Ranking minibinder variants against Armadillo repeat-containing protein 7

Target, human Armadillo repeat-containing protein 7: MAQKPKVDPHVGRLGYLQALVTEFQETQSQDAKEQVLANLANFAYDPSNYEYLRQLQVLDLFLDSLSEENETLVEFAIGGLCNLCPDRANKEHILHAGGVPLIINCLSSPNEETVLSAITTLMHLSPPGRSFLPELTATPVVQCMLRFSLSASARLRNLAQIFLEDFCSPRQVAEARSRQAHSALGIPLPRSVAPRQR

Starting binder: MVSKEELLKRVEKIESELAKELHKKLIEMVKKIDDVDEIQKMLVTQLKYVFYNADDYYSDEETQAMIRLIVKMILELMQ

Co-folded model of the target and the binder:
């Protein structure tokens, strides 16, 4: 029999993932950072990789990347967190590392994929038994979801509506609606929307 | 994580009027999969499929029912 090199899948996978993490940390190329982070986010799709990714501190790498100026890195980082968060250990790490405020900040992104991943991640971080974390249903978050529920994007509209209906209390939604209506009453009309008199 | 048998009890009780066919299909898929990690992967895959494909074929109300169903199943699995 011809002898083939045998690579232990677990040793080879950990080594490969370590090489990706090392390249991300060392490269000066934004294109290379984007490619590596996308690859790491894709490996986060498979639960068999979660223990390796935890050993290599990839959750923290994603969390740190949410603050990057490069929107592509932010998108891939929140996508990776979205893939990781359906696991109890990963969820607890994200919560303990102060991830919720960072993920909420992603709701302000102009990149729809970033926003969709952020909403989905927030839904998965919700406590069991329909308990609510105060951060997840704070008035600014509910106001964001109210705006998104009116979006022309069906994907954004649908996720926001689910969040409002299943993850917010009716009182929280009513409070956020009241604050928006109160603020709108104080906002002057822009000049360009005033009708012409002729 | 909950046992597979407890998971099935919980997810079979989810009421989903507009997503009844998807619910039945997902229950059958859960029954066929022994490994809970593979069940999680399957559910996340189904969620992504609905995200990127359902608005071409389904109303908002139907799409929301499908997403809501899958998210509820994922949350039950995480307990």
């Amino acid at each position: 029999m011809a002898q083939k090199p045998k690579v232990d899948p677990h040793v080879g996978r950990l080594g490969y993932l370590q090489a990706l993490v090392t390249e991300f940390q060392e490269t000066q190329s934004q294109d290379a950072k984007e490619q590596v982070l996308a690859n790491l986010a894709n490996f986060a799709y498979d639960p068999s990789n979660y223990e390796y990714l935890r050993q290599l501190q990839v959750l923290d790498l994603f969390l740190d990347s949410l603050s990057e100026e490069n929107e592509t890195l932010v998108e891939f980082a929140i996508g990776g967190l979205c893939n990781l968060c359906p696991d109890r250990a990963n969820k607890e790490h994200i919560l303990h590392a102060g991830g919720v405020p960072l993920i909420i900040n992603c709701l302000s992104s102009p990149n729809e994929e970033t926003v969709l991943s952020a909403i989905t991640t927030l839904m998965h971080l919700s406590p069991p038994g329909r308990s609510f974390l105060p951060e997840l249903t704070a008035t600014p978050v509910v106001q964001c979801m109210l705006r998104f529920s009116l979006s022309a994007s069906a994907r954004l509209r649908n996720l926001a509506q689910i969040f409002l209906e299943d993850f917010c209390s009716p009182r929280q939604v009513a409070e956020a609606r009241s604050r928006q209506a109160h603020s709108a009453l104080g906002i002057p009309l822009p000049r360009s929307v005033a009708p012409r008199q002729r | 994580m909950v046992s597979k048998e407890e998971l099935l009890k919980r997810v079979e009780k989810i009421e989903s009027e507009l997503a009844k066919e998807l619910h039945k299909k997902l229950i059958e898929m859960v029954k066929k999969i022994d490994d809970v990690d593979e069940i999680q992967k399957m559910l996340v895959t189904q969620l992504k499929y609905v995200f990127y494909n359902a608005d071409d074929y389904y109303s908002d109300e139907e799409t929301q029912a499908m997403i809501r169903l899958i998210v509820k199943m994922i949350l039950e699995l995480m307990q």

Every structure and binding effect described here is computed, not measured.

Design 1. Binder V71, in helix 4, only grazes the target's M123, H124 and F167. With the starting binder as the baseline, what does V to Q at position 71 do?

Result: Predicted affinity is essentially unchanged, and the baseline stays. The glutamine brushes target M123, H124 and I162. Neither side chain seems engaged enough for its polarity to matter.

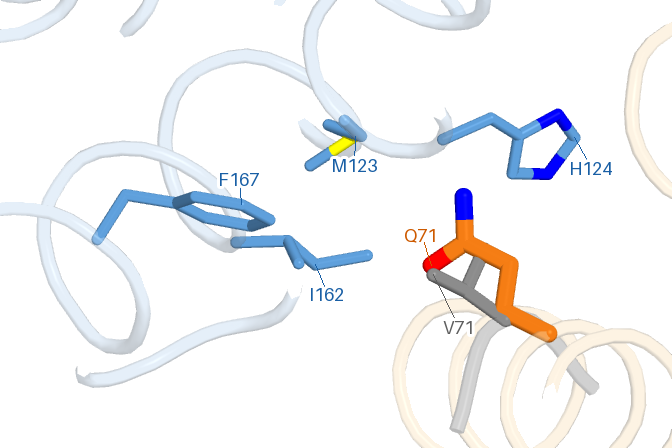
V to Q at position 71, with the old side chain gray, the new one orange and target M123, H124, I162 and F167 blue. Throughout, dashed lines are the polar contacts of just the one model drawn; the text goes by what most predictions agree on, which may be fewer bonds.

Design 2. In binder helix 3, I39 has no lasting target contact, T45 hydrogen-bonds to target Y45, and K48 lies against that tyrosine while hydrogen-bonding to target N83. What follows from I to F at position 39, T to N at position 45 and K to E at position 48?

Result: Predicted affinity probably decreases, so the changes are dropped. Binder F39 makes no steady contact, N45 only skims target Y45, and E48 hydrogen-bonds to that tyrosine instead of target N83. The altered polar contacts may be responsible, but no single change can be blamed.

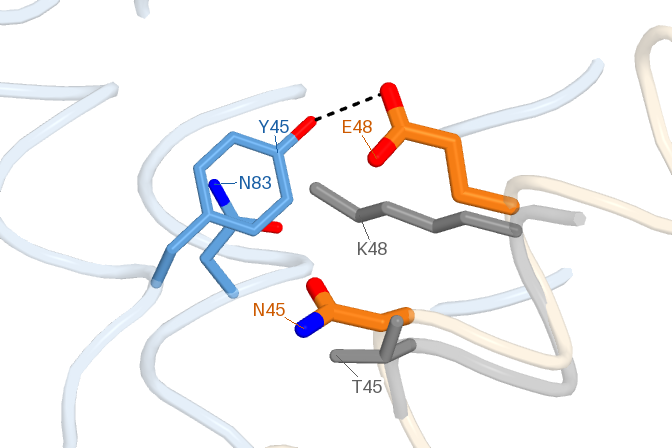
K to E at position 48 and T to N at position 45, beside target Y45 and N83.

Design 3. Binder L75, in helix 4, rests against target H124 and F167. How does L to H at position 75 fare?

Result: Predicted affinity increases, and this becomes the baseline. The histidine hydrogen-bonds to the backbone of target M123 and S126 and fits against H124, S126, P127 and P128. Its ring probably suits this junction of helix and loop because it can both pack and bond to exposed backbone groups, whereas leucine can only pack.

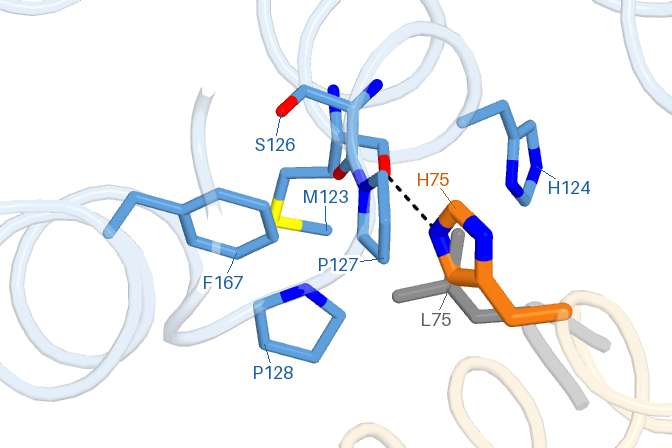
L to H at position 75, with target M123, H124, S126, P127, P128 and F167.

Design 4. Binder L47, in helix 3, lightly touches target T120 and H124. What is the effect of L to H at position 47?

Result: The change is computed to be unfavorable, and leucine stays. Histidine makes the same faint contacts, so these do not explain the loss. One possibility is that a polar ring supports the binder's own fold less well.

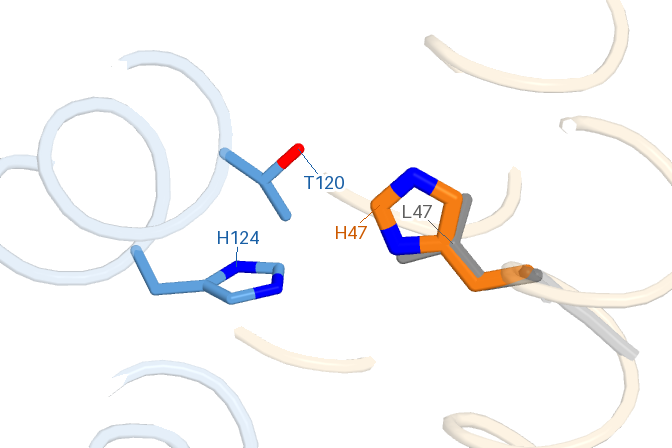
L to H at position 47, near target T120 and H124.

Design 5. Binder D37 touches target P47, Q40 contacts target P47 and hydrogen-bonds to Y50 and the P86 backbone, and binder Y52 engages target E113 and R155. What comes of D to E at position 37, Q to V at position 40 and Y to N at position 52?

Result: Predicted affinity holds level, and the baseline stands. Binder E37 still touches target P47 but nears the like-charged D87, while binder V40 and N52 make only glancing contacts. The lost hydrogen bonds may be worth little, unless the changes offset each other.

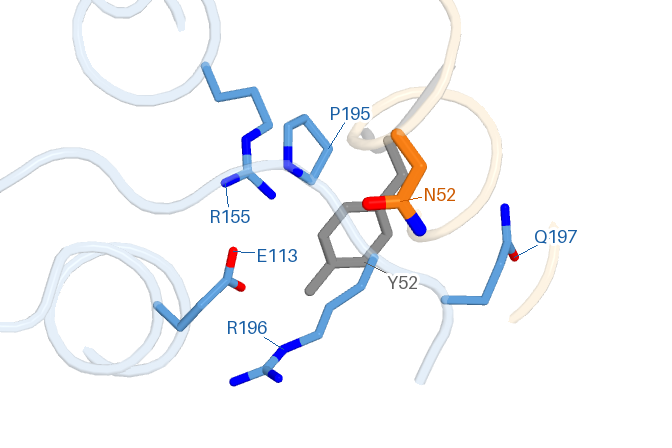
Y to N at position 52, with target E113, R155, P195, R196 and Q197.

Design 6. Binder K41, in helix 3, leans on target Y45 and forms a salt bridge with D46. What happens with K to E at position 41?

Result: The change is computed to be neutral and is not kept. The glutamate touches target M1 and P47 and sits near the negative D46. The salt bridge appears dispensable, perhaps because water screens these charges.

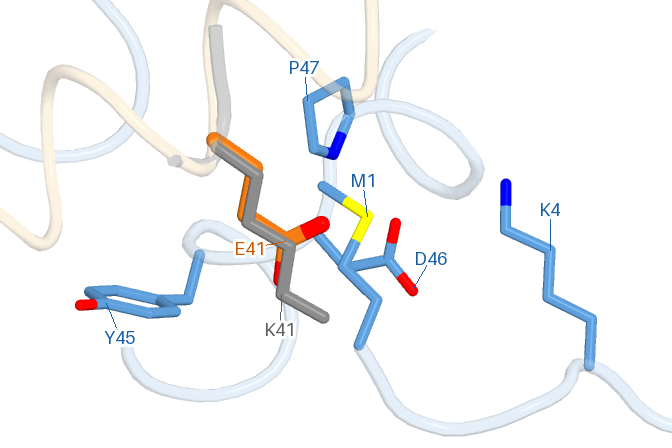
K to E at position 41, with target M1, K4, Y45, D46 and P47.

Design 7. Binder L22, in helix 2, has no persistent contact with the target. What does L to Y at position 22 do?

Result: Predicted affinity stays about the same, and leucine is retained. Tyrosine makes no steady contact either, which likely explains the indifference.

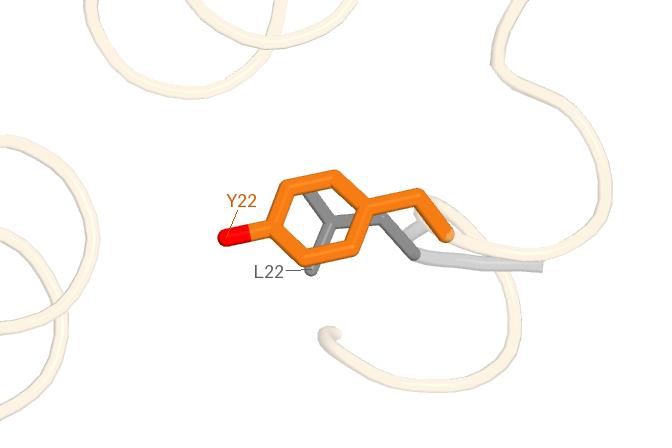
L to Y at position 22, with no target residue close enough to draw.

Design 8. Binder D37 touches target P47, binder Y52 engages target E113 and R155, and binder M78 lies against target P86 and K91. How do D to N at position 37, Y to N at position 52 and M to N at position 78 fare together?

Result: The set is computed to be favorable and becomes the baseline. Binder N37 keeps target P47, binder N52 hydrogen-bonds to target R155, and binder N78 keeps only target P86. Removing a negative charge near the target's acidic D46 and D87 may help, but the credit belongs to the group.

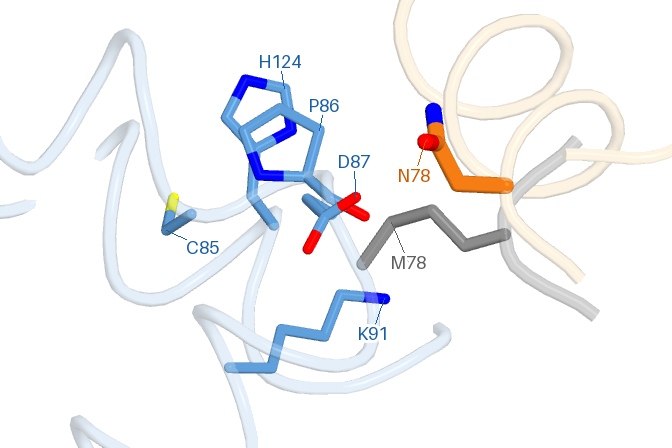
M to N at position 78, with target C85, P86, D87, K91 and H124.

Design 9. Binder Q64, in helix 4, hydrogen-bonds to target N158 and Q161 and touches I162. What follows from Q to R at position 64?

Result: There is no clear shift in predicted affinity, so glutamine stays. Arginine touches all three target residues and retains the bond to N158, suggesting that either long polar side chain can serve.

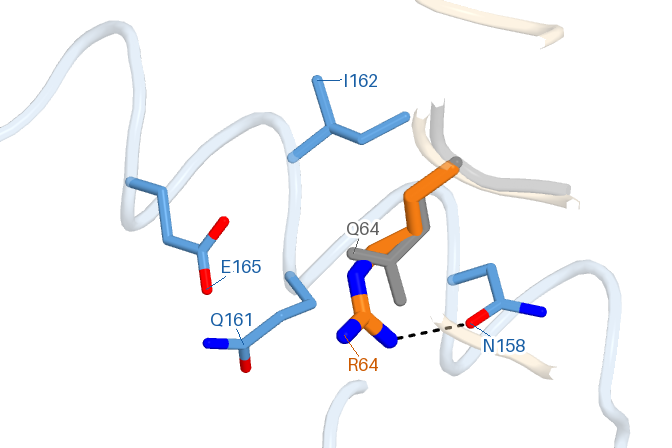
Q to R at position 64, with target N158, Q161, I162 and E165.

Design 10. Binder R68, in helix 4, rests on target I162 and forms salt bridges with E165 and D166. What is the effect of R to F at position 68?

Result: Predicted affinity decreases sharply, and the change is rejected. Phenylalanine touches target P128 and D166, but both salt bridges vanish. This acidic patch probably needs a positive partner, a role an uncharged ring cannot fill.

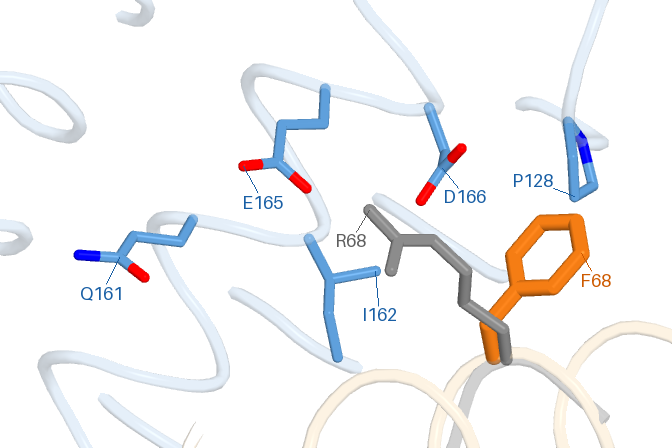
R to F at position 68, with target P128, Q161, I162, E165 and D166.

Design 11. Binder L47 grazes target T120 and H124, binder T63 grazes target N158, and binder I74 sits against target P86 and H124. What comes of L to H at position 47, T to N at position 63 and I to H at position 74?

Result: Predicted affinity decreases, leaving the baseline in place. Binder H47 presses on target T120, binder N63 stays marginal, and binder H74 keeps target H124 but loses P86. Histidine at position 47 is unfavorable alone in design 4 and may account for the loss, so the other two cannot be judged.

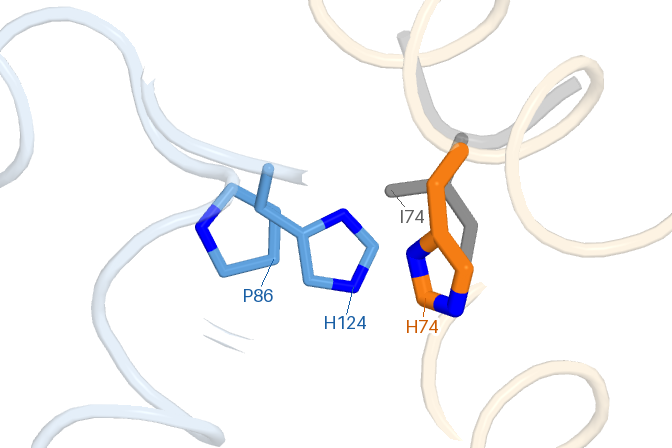
I to H at position 74, beside target P86 and H124.

Design 12. Binder K32 and K72 lack steady target contacts, while F51, in helix 3, rests on target L159. What happens with K to E at position 32, F to I at position 51 and K to Q at position 72?

Result: Predicted affinity increases slightly, and all three enter the baseline. Binder E32 remains unengaged, I51 keeps target L159, and binder Q72 brushes target P128. Binder K48 also gains a hydrogen bond to target N83. A smaller hydrophobic side chain seems sufficient at position 51, though the source of the gain is unclear.

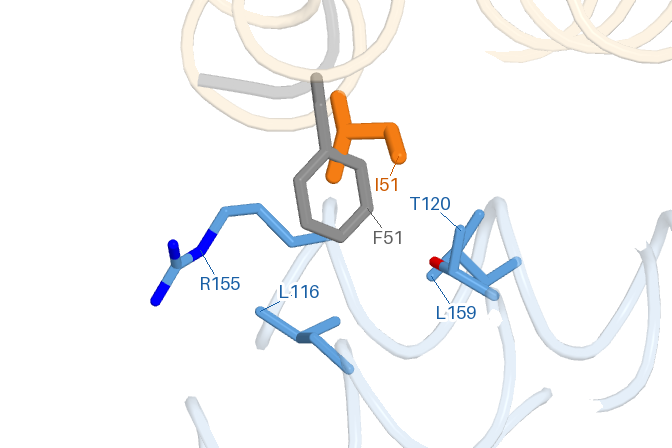
F to I at position 51, with target L116, T120, R155 and L159.

Design 13. Binder D55, in helix 3, touches target A154. What does D to V at position 55 do?

Result: The change is computed to be neutral and is set aside. Valine touches target A154 and R198, which suggests that this contact does not require a charge.

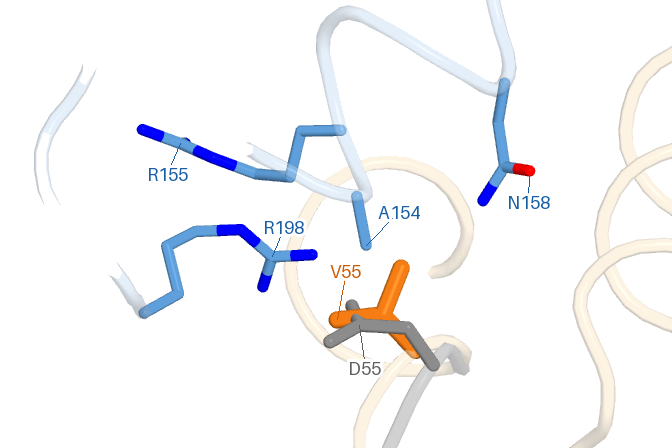
D to V at position 55, with target A154, R155, N158 and R198.

Design 14. Binder V44 touches target Y45, and binder N78 touches target P86. Binder H75 bonds to the target's M123 backbone and contacts H124 and P127. How do V to A at position 44, H to L at position 75 and N to M at position 78 fare?

Result: Predicted affinity hardly moves, and the baseline holds. Alanine keeps target Y45, leucine contacts only target P127, and methionine reaches target P86 and D87. Given design 3, losing the histidine should cost something. The accompanying changes may compensate, or its benefit may depend on context.

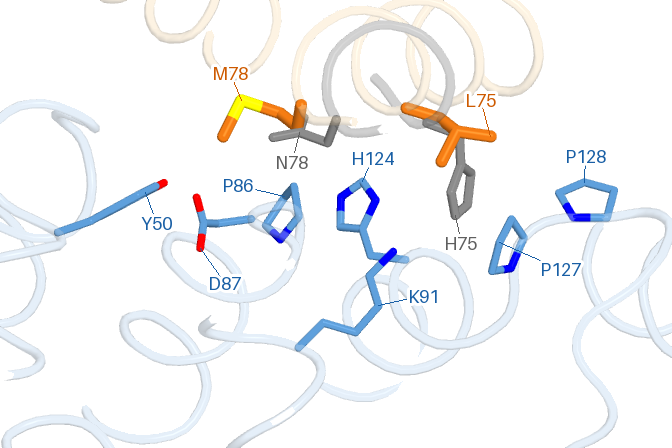
H to L at position 75 and N to M at position 78, with target Y50, P86, D87, K91, H124, P127 and P128.

Design 15. Binder T45 hydrogen-bonds to target Y45. What follows from T to M at position 45?

Result: Computed binding is much as before, so threonine stays. Methionine lies against the tyrosine, and this packing plausibly substitutes for the hydrogen bond.

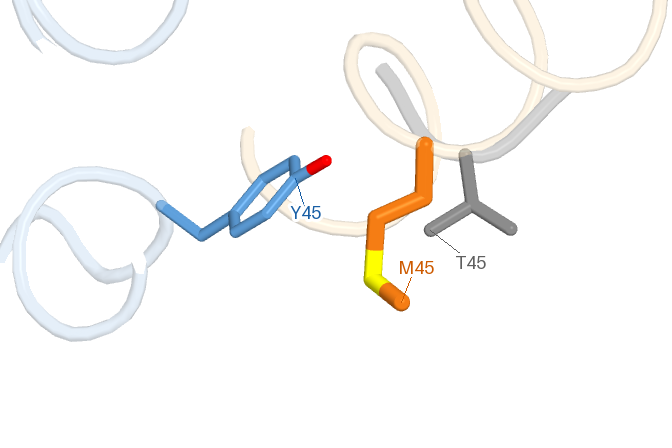
T to M at position 45, beside target Y45.

Design 16. Binder V44 touches target Y45, binder N52 hydrogen-bonds to target R155, and the binder's terminal Q79 skims target R88. What comes of V to M at position 44, N to D at position 52 and Q to A at position 79?

Result: The set is computed to be neutral and is not adopted. Methionine shifts to target N83 and P86, aspartate forms a salt bridge with target R155, and the alanine backbone bonds to target R88. Binder K48 loses its bond to target N83, so gains and losses may cancel.

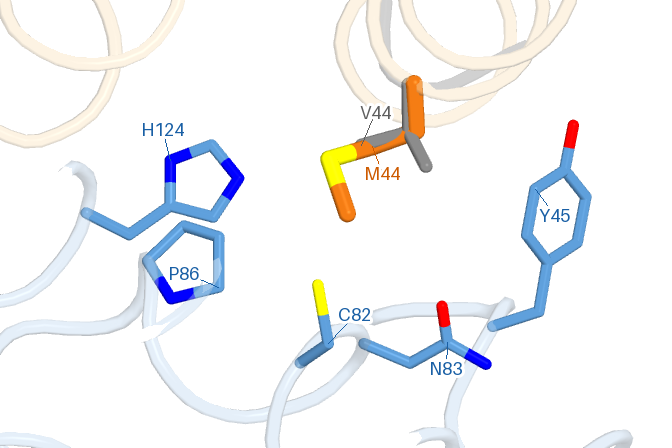
V to M at position 44, with target Y45, C82, N83, P86 and H124.

Design 17. Binder Q40 contacts target P47 and Y50, binder H75 engages target M123, H124 and P127, and binder N78 touches target P86. What happens with Q to W at position 40, H to E at position 75 and N to H at position 78?

Result: The combination is computed to be unfavorable and is discarded. Tryptophan adds contacts with target Y45 and P86, and the new histidine with target D87 and R88. Glutamate trades all the position 75 contacts for a salt bridge with target K91. That trade may be the cost, though no change is isolated.

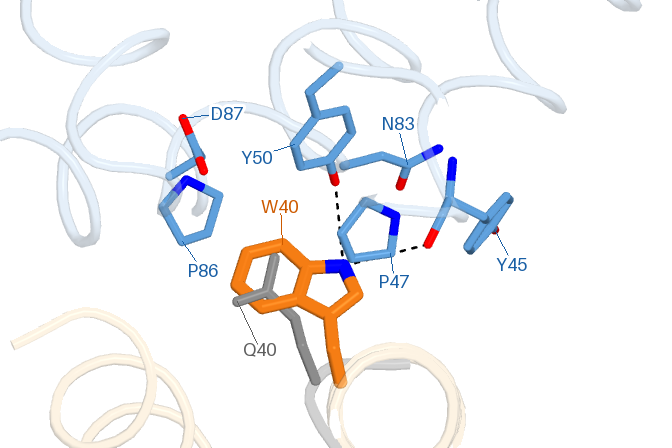
Q to W at position 40, with target Y45, P47, Y50, N83, P86 and D87.

Design 18. Binder N37, V44 and D55 touch target P47, Y45 and A154, respectively. What is the effect of N to L at position 37, V to K at position 44 and D to P at position 55?

Result: Predicted affinity is about equal, and the baseline remains. Leucine and proline keep the old contacts, while lysine hydrogen-bonds to target Y50 and the backbone of Y45 and N83. Binder Q40 and K41 lose bonds to those tyrosines, so lysine may simply replace existing interactions.

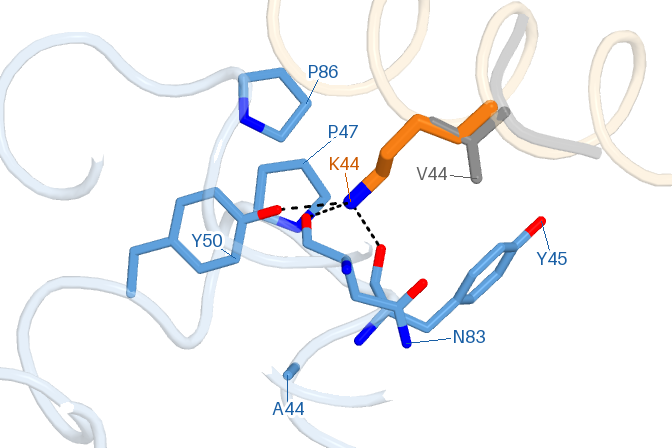
V to K at position 44, with target A44, Y45, P47, Y50, N83 and P86.

Design 19. Binder Q40 rests on target P47 and hydrogen-bonds to Y50. What does Q to N at position 40 do?

Result: The change leaves predicted affinity level and is not carried forward. The shorter amide keeps target P47 but loses the bond to Y50, which apparently contributes little.

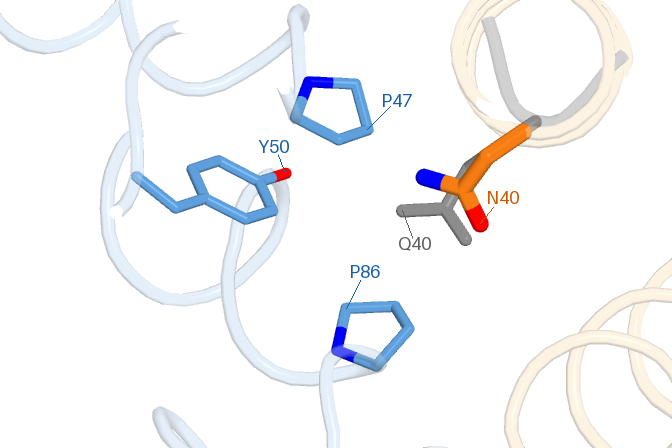
Q to N at position 40, with target P47, Y50 and P86.

The best variant overall is design 12, which includes the changes of designs 3 and 8 and has far higher predicted affinity than the starting binder: MVSKEELLKRVEKIESELAKELHKKLIEMVKEIDDVNEIQKMLVTQLKYVINNADDYYSDEETQAMIRLIVQMIHELNQ

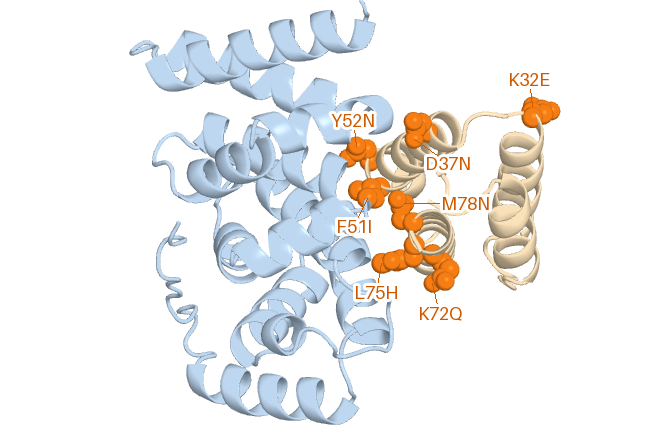
The final complex, with the target pale blue, the binder pale orange and side chains that differ from the start as orange spheres.

The predictions favor a binder that meets this target with helices 3 and 4. The clearest preference is for a positive side chain at position 68, where arginine faces target E165 and D166. Histidine is favored at position 75, where it can pack and bond to the target's backbone, although leucine matches it in one combination. Hydrophobic binder residues I51, I67 and I74 cover target L159, I162, P86 and H124, and a long polar residue at position 64 meets target N158. Asparagines at positions 37, 52 and 78 are favored as a group.

Binder positions 40, 41, 44 and 45, around target Y45 and P47, tolerate varied chemistry, and extra contacts there bring no clear predicted gain. The predictions argue against phenylalanine at position 68 and histidine in place of leucine at position 47. More tentatively, since each appears only alongside other changes, they also disfavor glutamate at positions 48 and 75.